Mutating a minibinder against a DUF4865 family protein

The starting design is a 66-residue minibinder that lays two helices and their connecting loop against a DUF4865 family protein from Luteimonas fraxinea.

Target sequence: MLVTHYAIPLADAQLAEIRERIRVIGPDFDVLPGLAAKLFLLASDTPCYALYYLWRTPDALHDFLDGPRFAALCERFGRPELTHYLTRAPVLPFVPGQRLDIAPSTGTPIAGDVLLDDLRLGGRTTLRSAAHGRFEVVYVAGSHNLPATLS

Starting binder sequence: MPSEEEERERRERRRRYRELRREVRQILRAVSGGSPRFWEFIRDARNAVRRLNRELGDEDDEEDLR

Predicted structure:
């Protein structure tokens, strides 16, 4: 599956504002066409707002980049540098409140790792749940947040 | 029999690179046209194929370079 990432440097004073933004807009991505999941991350040490999108198809990425939500992001924060990856992960197996390490892959993958193959630079990045990880998972958008169909 | 583990790791890495190259080529064939922002993705995908061709010791396909 295709992954798109960008990160936005923040001032310390912006962390609460961006957390509130995630709370308000995050659920809109639960129903975004062709998006399997979206990971909303915050780091408070060197303040940073980071996003990972898991796309079902390349056309979904194309439509998003031409769509109003990416336009709104660019208006708010300026145009970020995008990084695209390929992954075999069918989901982003993280939940709000977890912390992540995000680093160049080393050693053998462990259960729950998401492995990202960098299309521009080459190499592999690992997303790993870790108690002292730099990034907090604030929200995870996807159809898993929608009410179950009654049977 | 030095490095049976190293040889296994090399074969697994080569298999992974071939699979990645195949997937990127499939994406490139499936897309047509797009915005300037999407062209950055296309450029990166084409460069990934060139890099994987070098890693695998294969020549570039002309279709990959267009």
């Amino acid at each position: 599956m295709l992954v798109t990432h960008y990160a936005i440097p923040l001032a310390d004073a912006q962390l609460a504002e961006i957390r509130e933004r995630i709370r308000v807009i995050g659920p809109d991505f639960d129903v975004l066409p062709g998006l399997a999941a979206k990971l909303f991350l915050l780091a408070s040490d060197t303040p940073c707002y980071a996003l990972y999108y898991l796309w079902r198809t390349p056309d979904a990425l194309h439509d998003f980049l031409d769509g109003p939500r990416f336009a709104a992001l660019c208006e708010r924060f300026g145009r970020p540098e995008l990084t695209h990856y390929l992954t075999r992960a069918p989901v982003l197996p993280f939940v709000p409140g977890q912390r992540l390490d995000i680093a160049p892959s080393t050693g053998t993958p462990i259960a729950g790792d998401v492995l990202l193959d960098d299309l521009r630079l080459g190499g592999r990045t690992t997303l790993r749940s870790a108690a002292h990880g730099r990034f907090e998972v604030v929200y995870v958008a996807g159809s898993h947040n929608l009410p179950a169909t009654l049977s | 029999m030095p490095s049976e583990e190293e040889e296994r790791e090399r074969r697994e890495r080569r298999r992974r690179y071939r699979e990645l190259r195949r997937e990127v080529r499939q994406i490139l064939r499936a897309v047509s046209g797009g915005s300037p922002r999407f062209w950055e993705f296309i450029r990166d995908a084409r460069n990934a194929v060139r890099r994987l061709n070098r890693e695998l010791g294969d020549e570039d396909d002309e279709e990959d370079l267009r």

The binder's first helix crosses the target's strand residues L86 and D117 and reaches P58. The loop passes the target helix carrying H62 and D66, and the second helix runs along that helix toward the target's loop at L119 and R120. All structures and effects here come from comparing computed models, and none is measured. Each candidate is judged against its parent, the best design so far, and every mutation is in the binder.

1. Problem: F41, in the binder's second helix, sits among the target's L2, L61, H84 and L119. What does F41I do? Solution: Predicted affinity falls. Isoleucine keeps only H84, and the binder's E40 loses its salt bridge to the target's R79. A shorter, branched side chain probably cannot fill the space the ring occupies.

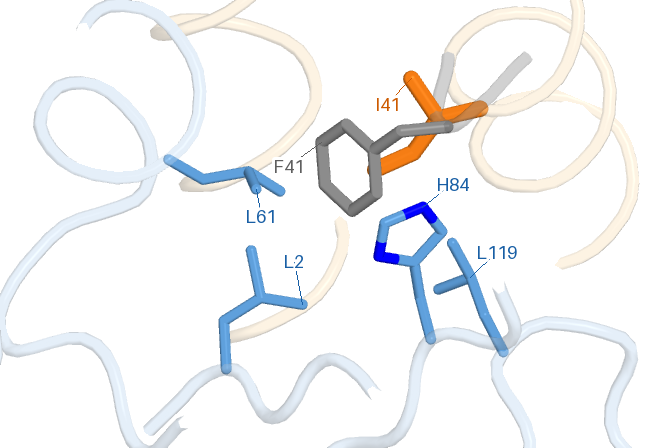
F41I is shown with the target's L2, L61, H84 and L119, with the old side chain gray, the new one orange and target residues blue. Only one of the repeated predictions is pictured each time, with dashes for its possible hydrogen bonds; a bond that most other predictions lack is treated as absent in the text.

2. Problem: The binder's E23 grazes the target's M1 and L86, F38 rests on L61 and H62, and R51 hydrogen-bonds to the backbone of D118, L119 and R120. How do E23G, F38V and R51I fare together? Solution: The candidate is expected to be a far weaker binder, and no reliable pose emerges. Lost packing, lost hydrogen bonds or a glycine-loosened helix could each contribute.

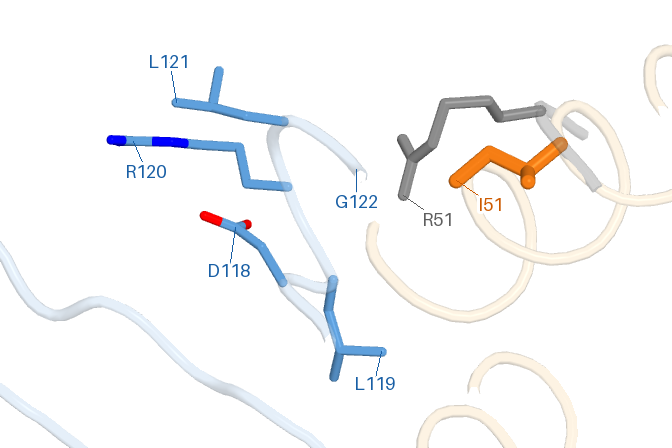
R51I is laid onto the parent's pose beside target residues D118 through G122.

3. Problem: Given the target's L2, L61, H84 and L119 around the binder's F41, what happens with the larger ring of F41W? Solution: Computed binding goes down sharply, with no dependable placement of the binder. Tryptophan is aromatic too, but likely too bulky for this pocket.

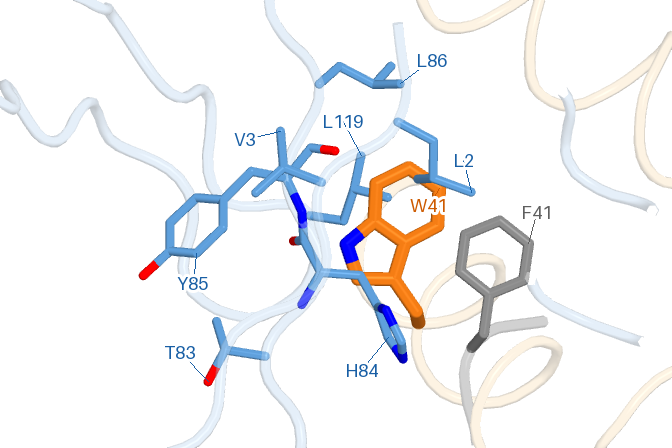
F41W is overlaid on the parent's pose among target residues including L2, H84, L86 and L119.

4. Problem: L20, in the binder's first helix, lies against the target's L86 and D117. What follows from L20E? Solution: The mutation is predicted to weaken binding greatly, and the pose becomes uncertain. A carboxylate would be a poor partner for leucine and would probably repel the aspartate.

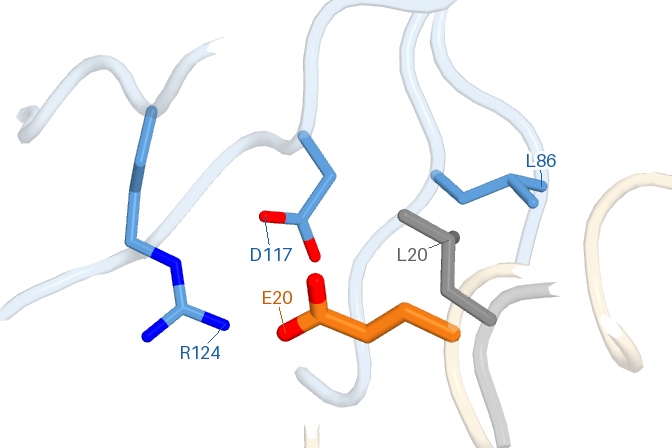
L20E is placed on the parent's pose near the target's L86, D117 and R124.

5. Problem: The binder's M1 has no steady target contact, L20 covers the target's L86 and D117, and D44 leans on R120. What do M1G, L20N and D44E do together? Solution: The set is computed to be highly unfavorable, leaving no trustworthy pose. A polar group replacing L20 is a plausible cause, though this candidate cannot separate the mutations.

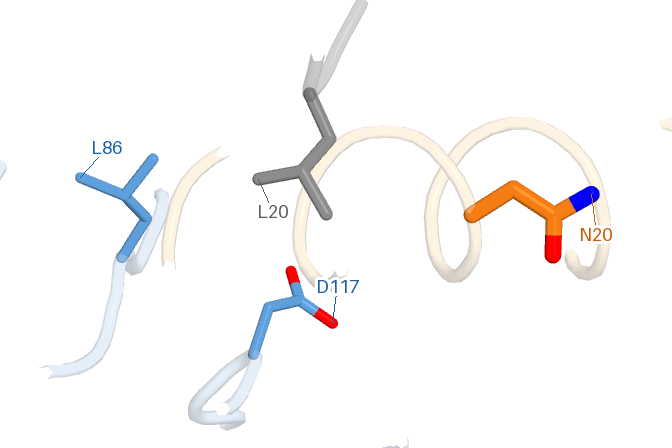
L20N is laid onto the parent's pose with the target's L86 and D117.

6. Problem: What if F41K puts lysine where the binder's ring meets the target's L2, L61, H84 and L119? Solution: Predicted affinity falls steeply, and the binder finds no convincing position. Burying a charge among leucines is likely costly, and a flexible chain cannot mimic a flat ring.

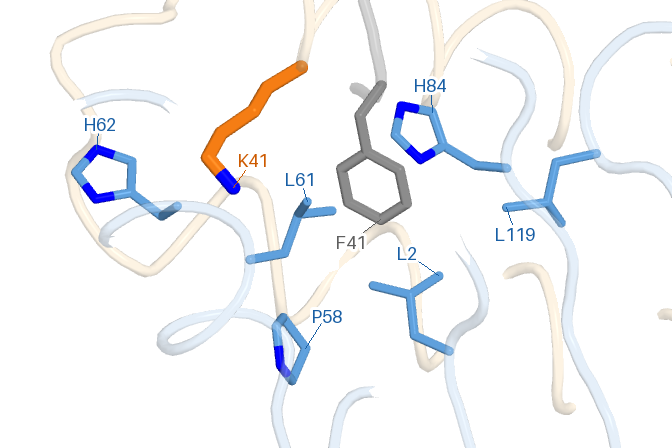
F41K is overlaid on the parent's pose among target residues including L2, L61, H84 and L119.

7. Problem: The binder's R16 lies against the target's like-charged R124, E40 pairs with R79, and R51 bonds to the backbone from D118 to R120. What comes of R16D, E40D and R51L? Solution: This candidate is expected to be a weaker binder. D40 keeps the salt bridge, D16 only brushes the target's R88, and L51 settles on L121. Giving up R51's hydrogen bonds may outweigh the new packing, but no mutation is tested alone.

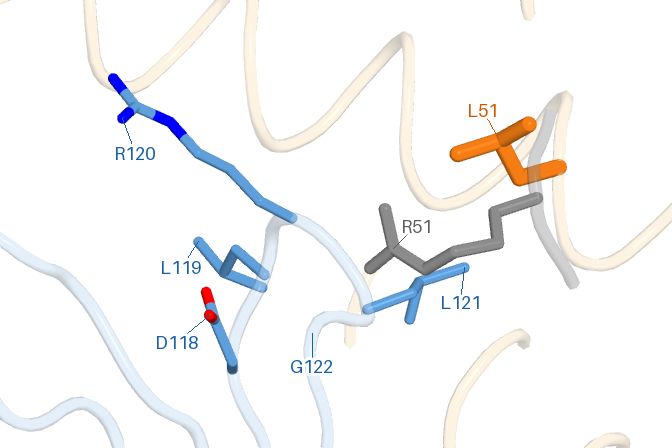
R51L is shown beside target residues D118 through G122.

8. Problem: V31, in the binder's loop, makes only glancing contact with the target's P58. What does V31A do? Solution: Predicted affinity rises, and V31A is carried forward. Alanine packs against P58, while the binder's S32 gains side-chain and backbone hydrogen bonds to the target's D59. The smaller residue probably lets the loop draw closer.

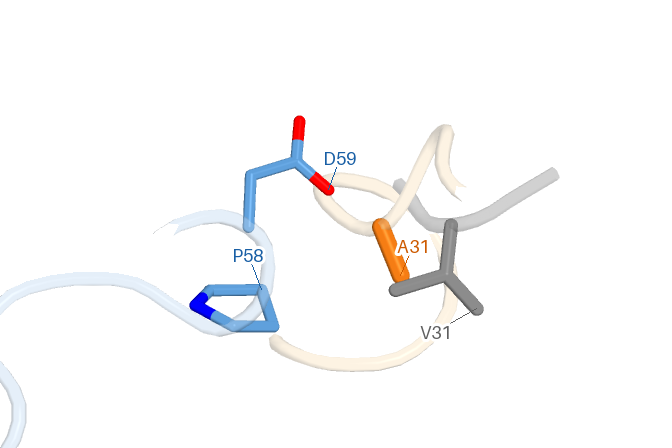
V31A is shown with the target's P58 and D59.

9. Problem: In the new parent, the binder's E23 lightly touches the target's L86 and R88. How does E23P fare? Solution: Computed binding goes down. Proline still grazes L86, and other binder residues gain packing on L119 and L121, so the contacts do not explain the loss. Proline lacks a backbone NH and may strain the first helix.

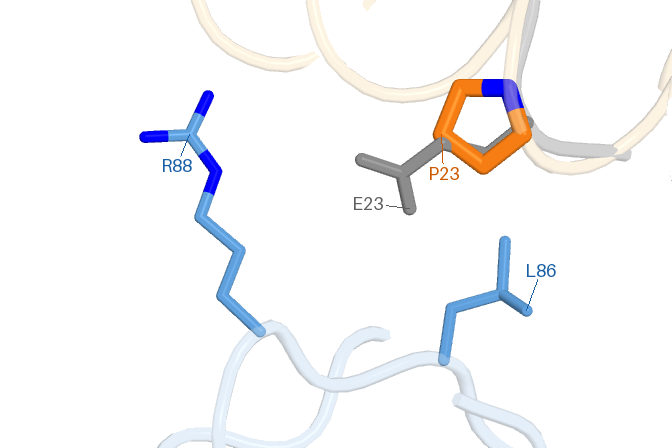
E23P is shown with the target's L86 and R88.

10. Problem: Methionine is hydrophobic and flexible. What does F41M do where the binder meets the target's L2, L61, H84 and L119? Solution: It is predicted to weaken binding severely, with no settled pose. Together with isoleucine, tryptophan and lysine, this suggests that the pocket selects for phenylalanine's size and shape as well as its hydrophobicity.

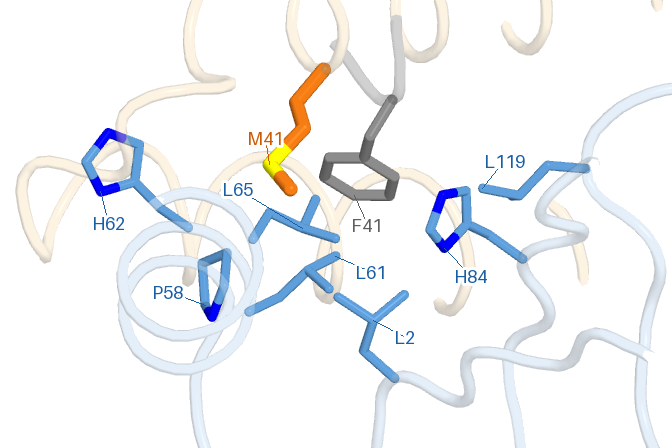
F41M is laid onto the parent's pose among target residues including L2, L61, H84 and L119.

11. Problem: F38, early in the binder's second helix, now covers the target's P58, L61 and H62. What is the effect of F38Q? Solution: The mutation is computed to be very unfavorable, and the binder's placement becomes unreliable. A polar amide presumably cannot replace a broad nonpolar face on this target helix.

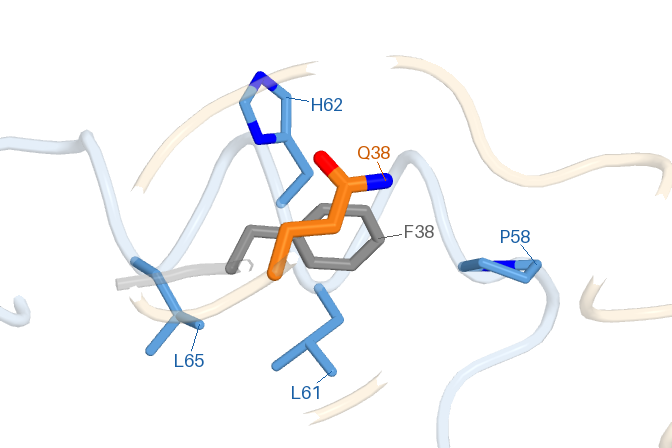
F38Q is shown with the target's P58, L61, H62 and L65.

12. Problem: The binder's R16 now forms a salt bridge with the target's D117, L20 contacts L86 and D117, and S32 hydrogen-bonds to D59. What do R16N, L20D and S32D bring? Solution: Predicted affinity falls a long way, and the pose shifts. N16 and D20 both engage the target's R88, but D20 sits near the like charge of D117, and D32 has no lasting contact. Acids introduced near the target's aspartates may drive the shift, though the blame cannot be divided.

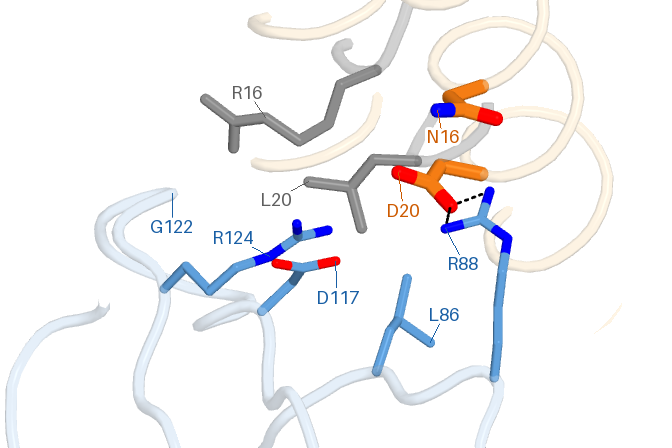
L20D and R16N are shown with target residues including L86, R88, D117 and R124.

13. Problem: The binder's S32 holds the target's D59 through both side chain and backbone. What does S32T change? Solution: It is predicted to strengthen binding and joins V31A in the parent. Threonine keeps those hydrogen bonds, and the binder's R51 regains one to the backbone of the target's D118. Branching may steady the loop, although the local contacts show no clear cause.

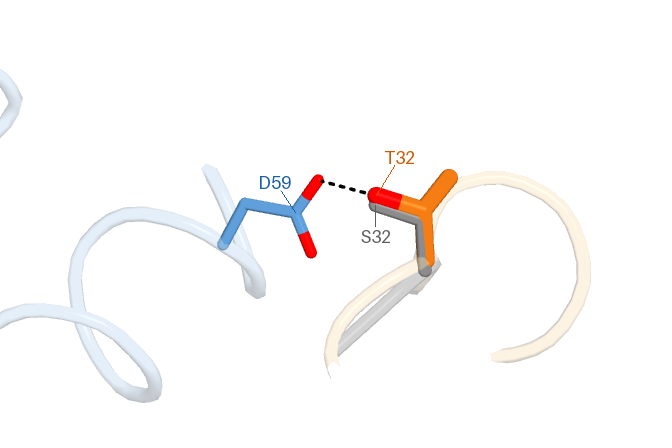
S32T is shown with the target's D59.

14. Problem: The binder's L20 touches the target's L86 and D117, V24 touches L86, and R37 lies on L65 and F70 near the like-charged R79. What is the net effect of L20A, V24L and R37L? Solution: Predicted affinity is about unchanged, so the parent stays. A20 hardly reaches L86, L24 spans L86 and L119, and L37 rests on F70 and R79. Added packing at position 24 may offset the loss at 20.

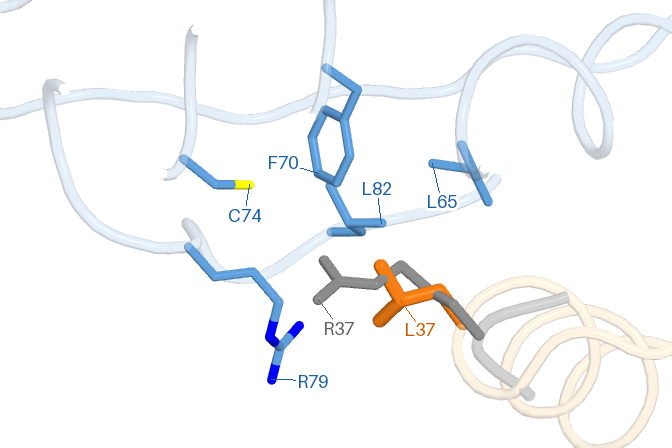
R37L is shown with target residues including L65, F70 and R79.

15. Problem: What does L20N do alone, replacing the binder leucine that lies on the target's L86 and D117? Solution: Computed binding goes down drastically, and no credible pose remains. Asparagine is uncharged, so repulsion cannot be the whole story at this position. The target's L86 probably needs a nonpolar neighbor.

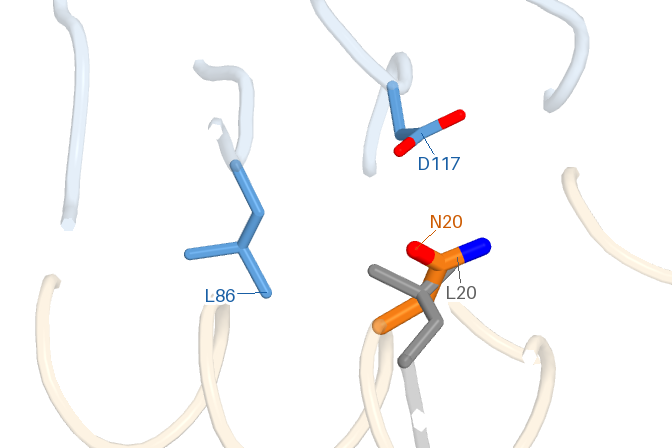
L20N is overlaid on the parent's pose beside the target's L86 and D117.

16. Problem: The binder's V24 contacts the target's L86, G34 makes a backbone hydrogen bond to H62, and D44 rests on R120. How do V24L, G34N and D44E fare? Solution: The candidate is expected to be a stronger binder, and all three mutations are carried forward. L24 bridges L86 and L119, E44 lies against L119, and N34 only skims H62. The binder's E23 also gains a hydrogen bond to the backbone of the target's M1. Fuller coverage of L119 may explain the gain, but no single mutation can be credited.

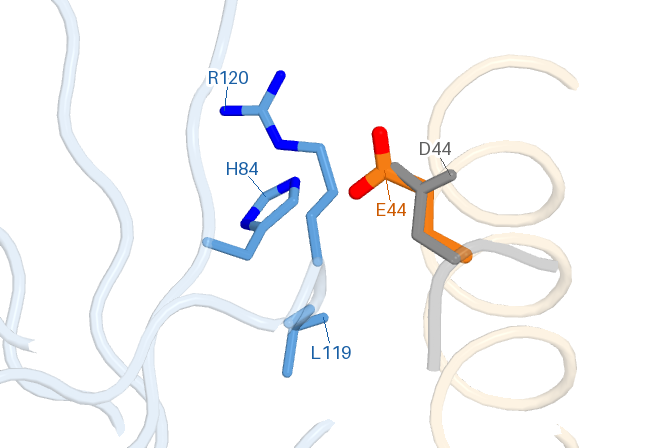
D44E is shown with the target's H84, L119 and R120.

17. Problem: The binder's L20 still meets the target's L86 and D117, now with L24 one helical turn away. What does L20N do in this setting? Solution: It is again computed to be strongly unfavorable, without a reliable pose. The extra leucine nearby apparently cannot compensate for a polar side chain here.

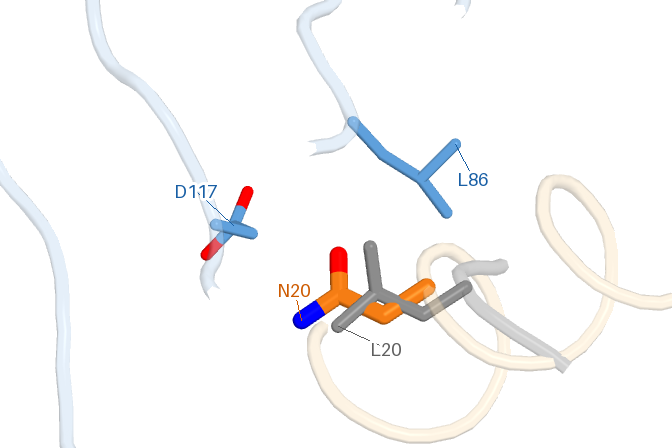
L20N is placed on the parent's pose with the target's L86 and D117.

18. Problem: A30, at the end of the binder's first helix, touches the target's P58. What happens with A30E? Solution: Computed binding stays much the same, and the parent is retained. Glutamate still contacts P58, though the binder's E23 loses its hold on the target's M1 and L86. Position 30 probably lies at the rim, where a charge can face water.

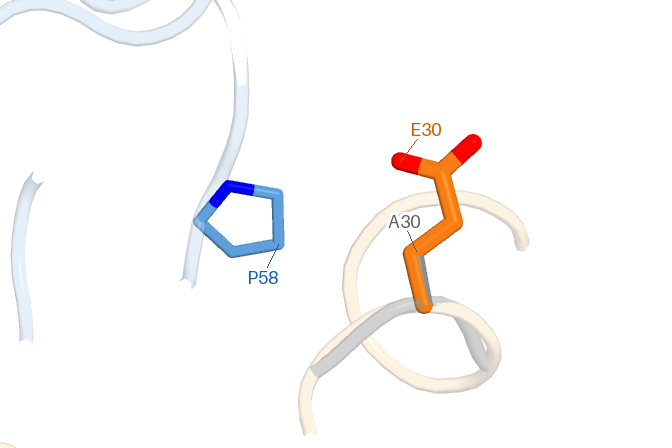
A30E is shown with the target's P58.

19. Problem: The binder's F38 lies across the target's P58, L61 and H62. What does F38I do? Solution: Predicted affinity falls. Isoleucine keeps L61 and H62 but loses P58, and the binder's R37 slips off the target's F70. The loss is milder than with glutamine, suggesting that nonpolar character helps and the ring's reach adds more.

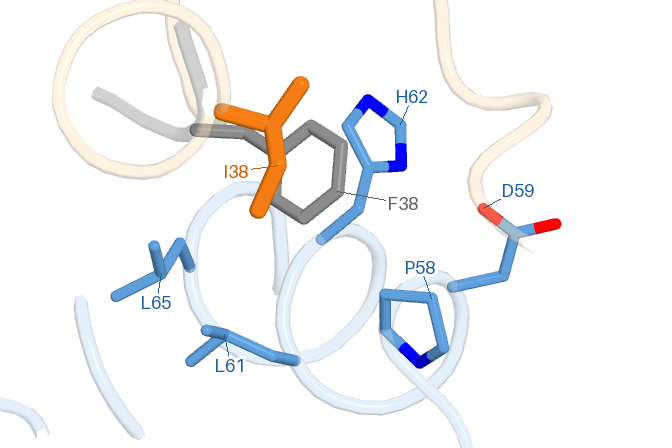
F38I is shown with target residues including P58, L61, H62 and L65.

The best design is candidate 16, which carries V24L, V31A, S32T, G34N and D44E. It is expected to be a far stronger binder than the starting design, and its interface is modelled with confidence.

Final binder sequence: MPSEEEERERRERRRRYRELRRELRQILRAATGNSPRFWEFIREARNAVRRLNRELGDEDDEEDLR

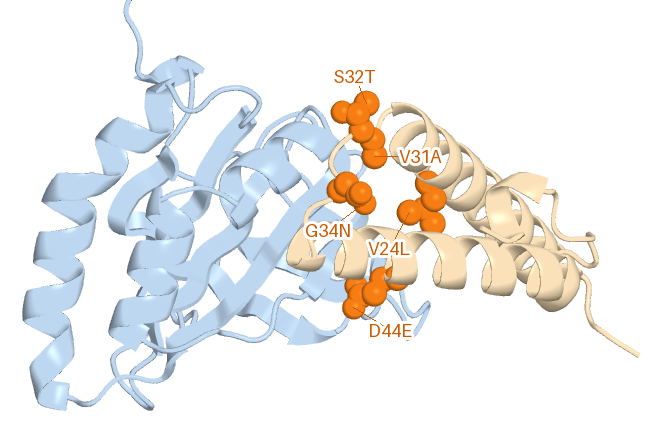
The final complex shows the target in pale blue and the binder in pale orange, with side chains that differ from the start as orange spheres.

What does this target want? The predictions favor phenylalanine at binder position 41, among the target's L2, L61, H84 and L119, and again at 38, across P58, L61 and H62. They favor a nonpolar residue at 20 against the target's L86, with leucine best supported and alanine tolerated in one combination. In the loop, they prefer a small alanine at 31 beside the target's P58, and threonine at 32 to hydrogen-bond with D59. Leucine at 24 and glutamate at 44 cover the target's L119, though their support comes only from combined mutations. Position 30 accepts either alanine or glutamate.

The predictions argue against acids or amides at binder position 20, glutamine or isoleucine at 38, and proline at 23 within the first helix. At 41, they disfavor every replacement tried, whether larger, smaller, more flexible or charged.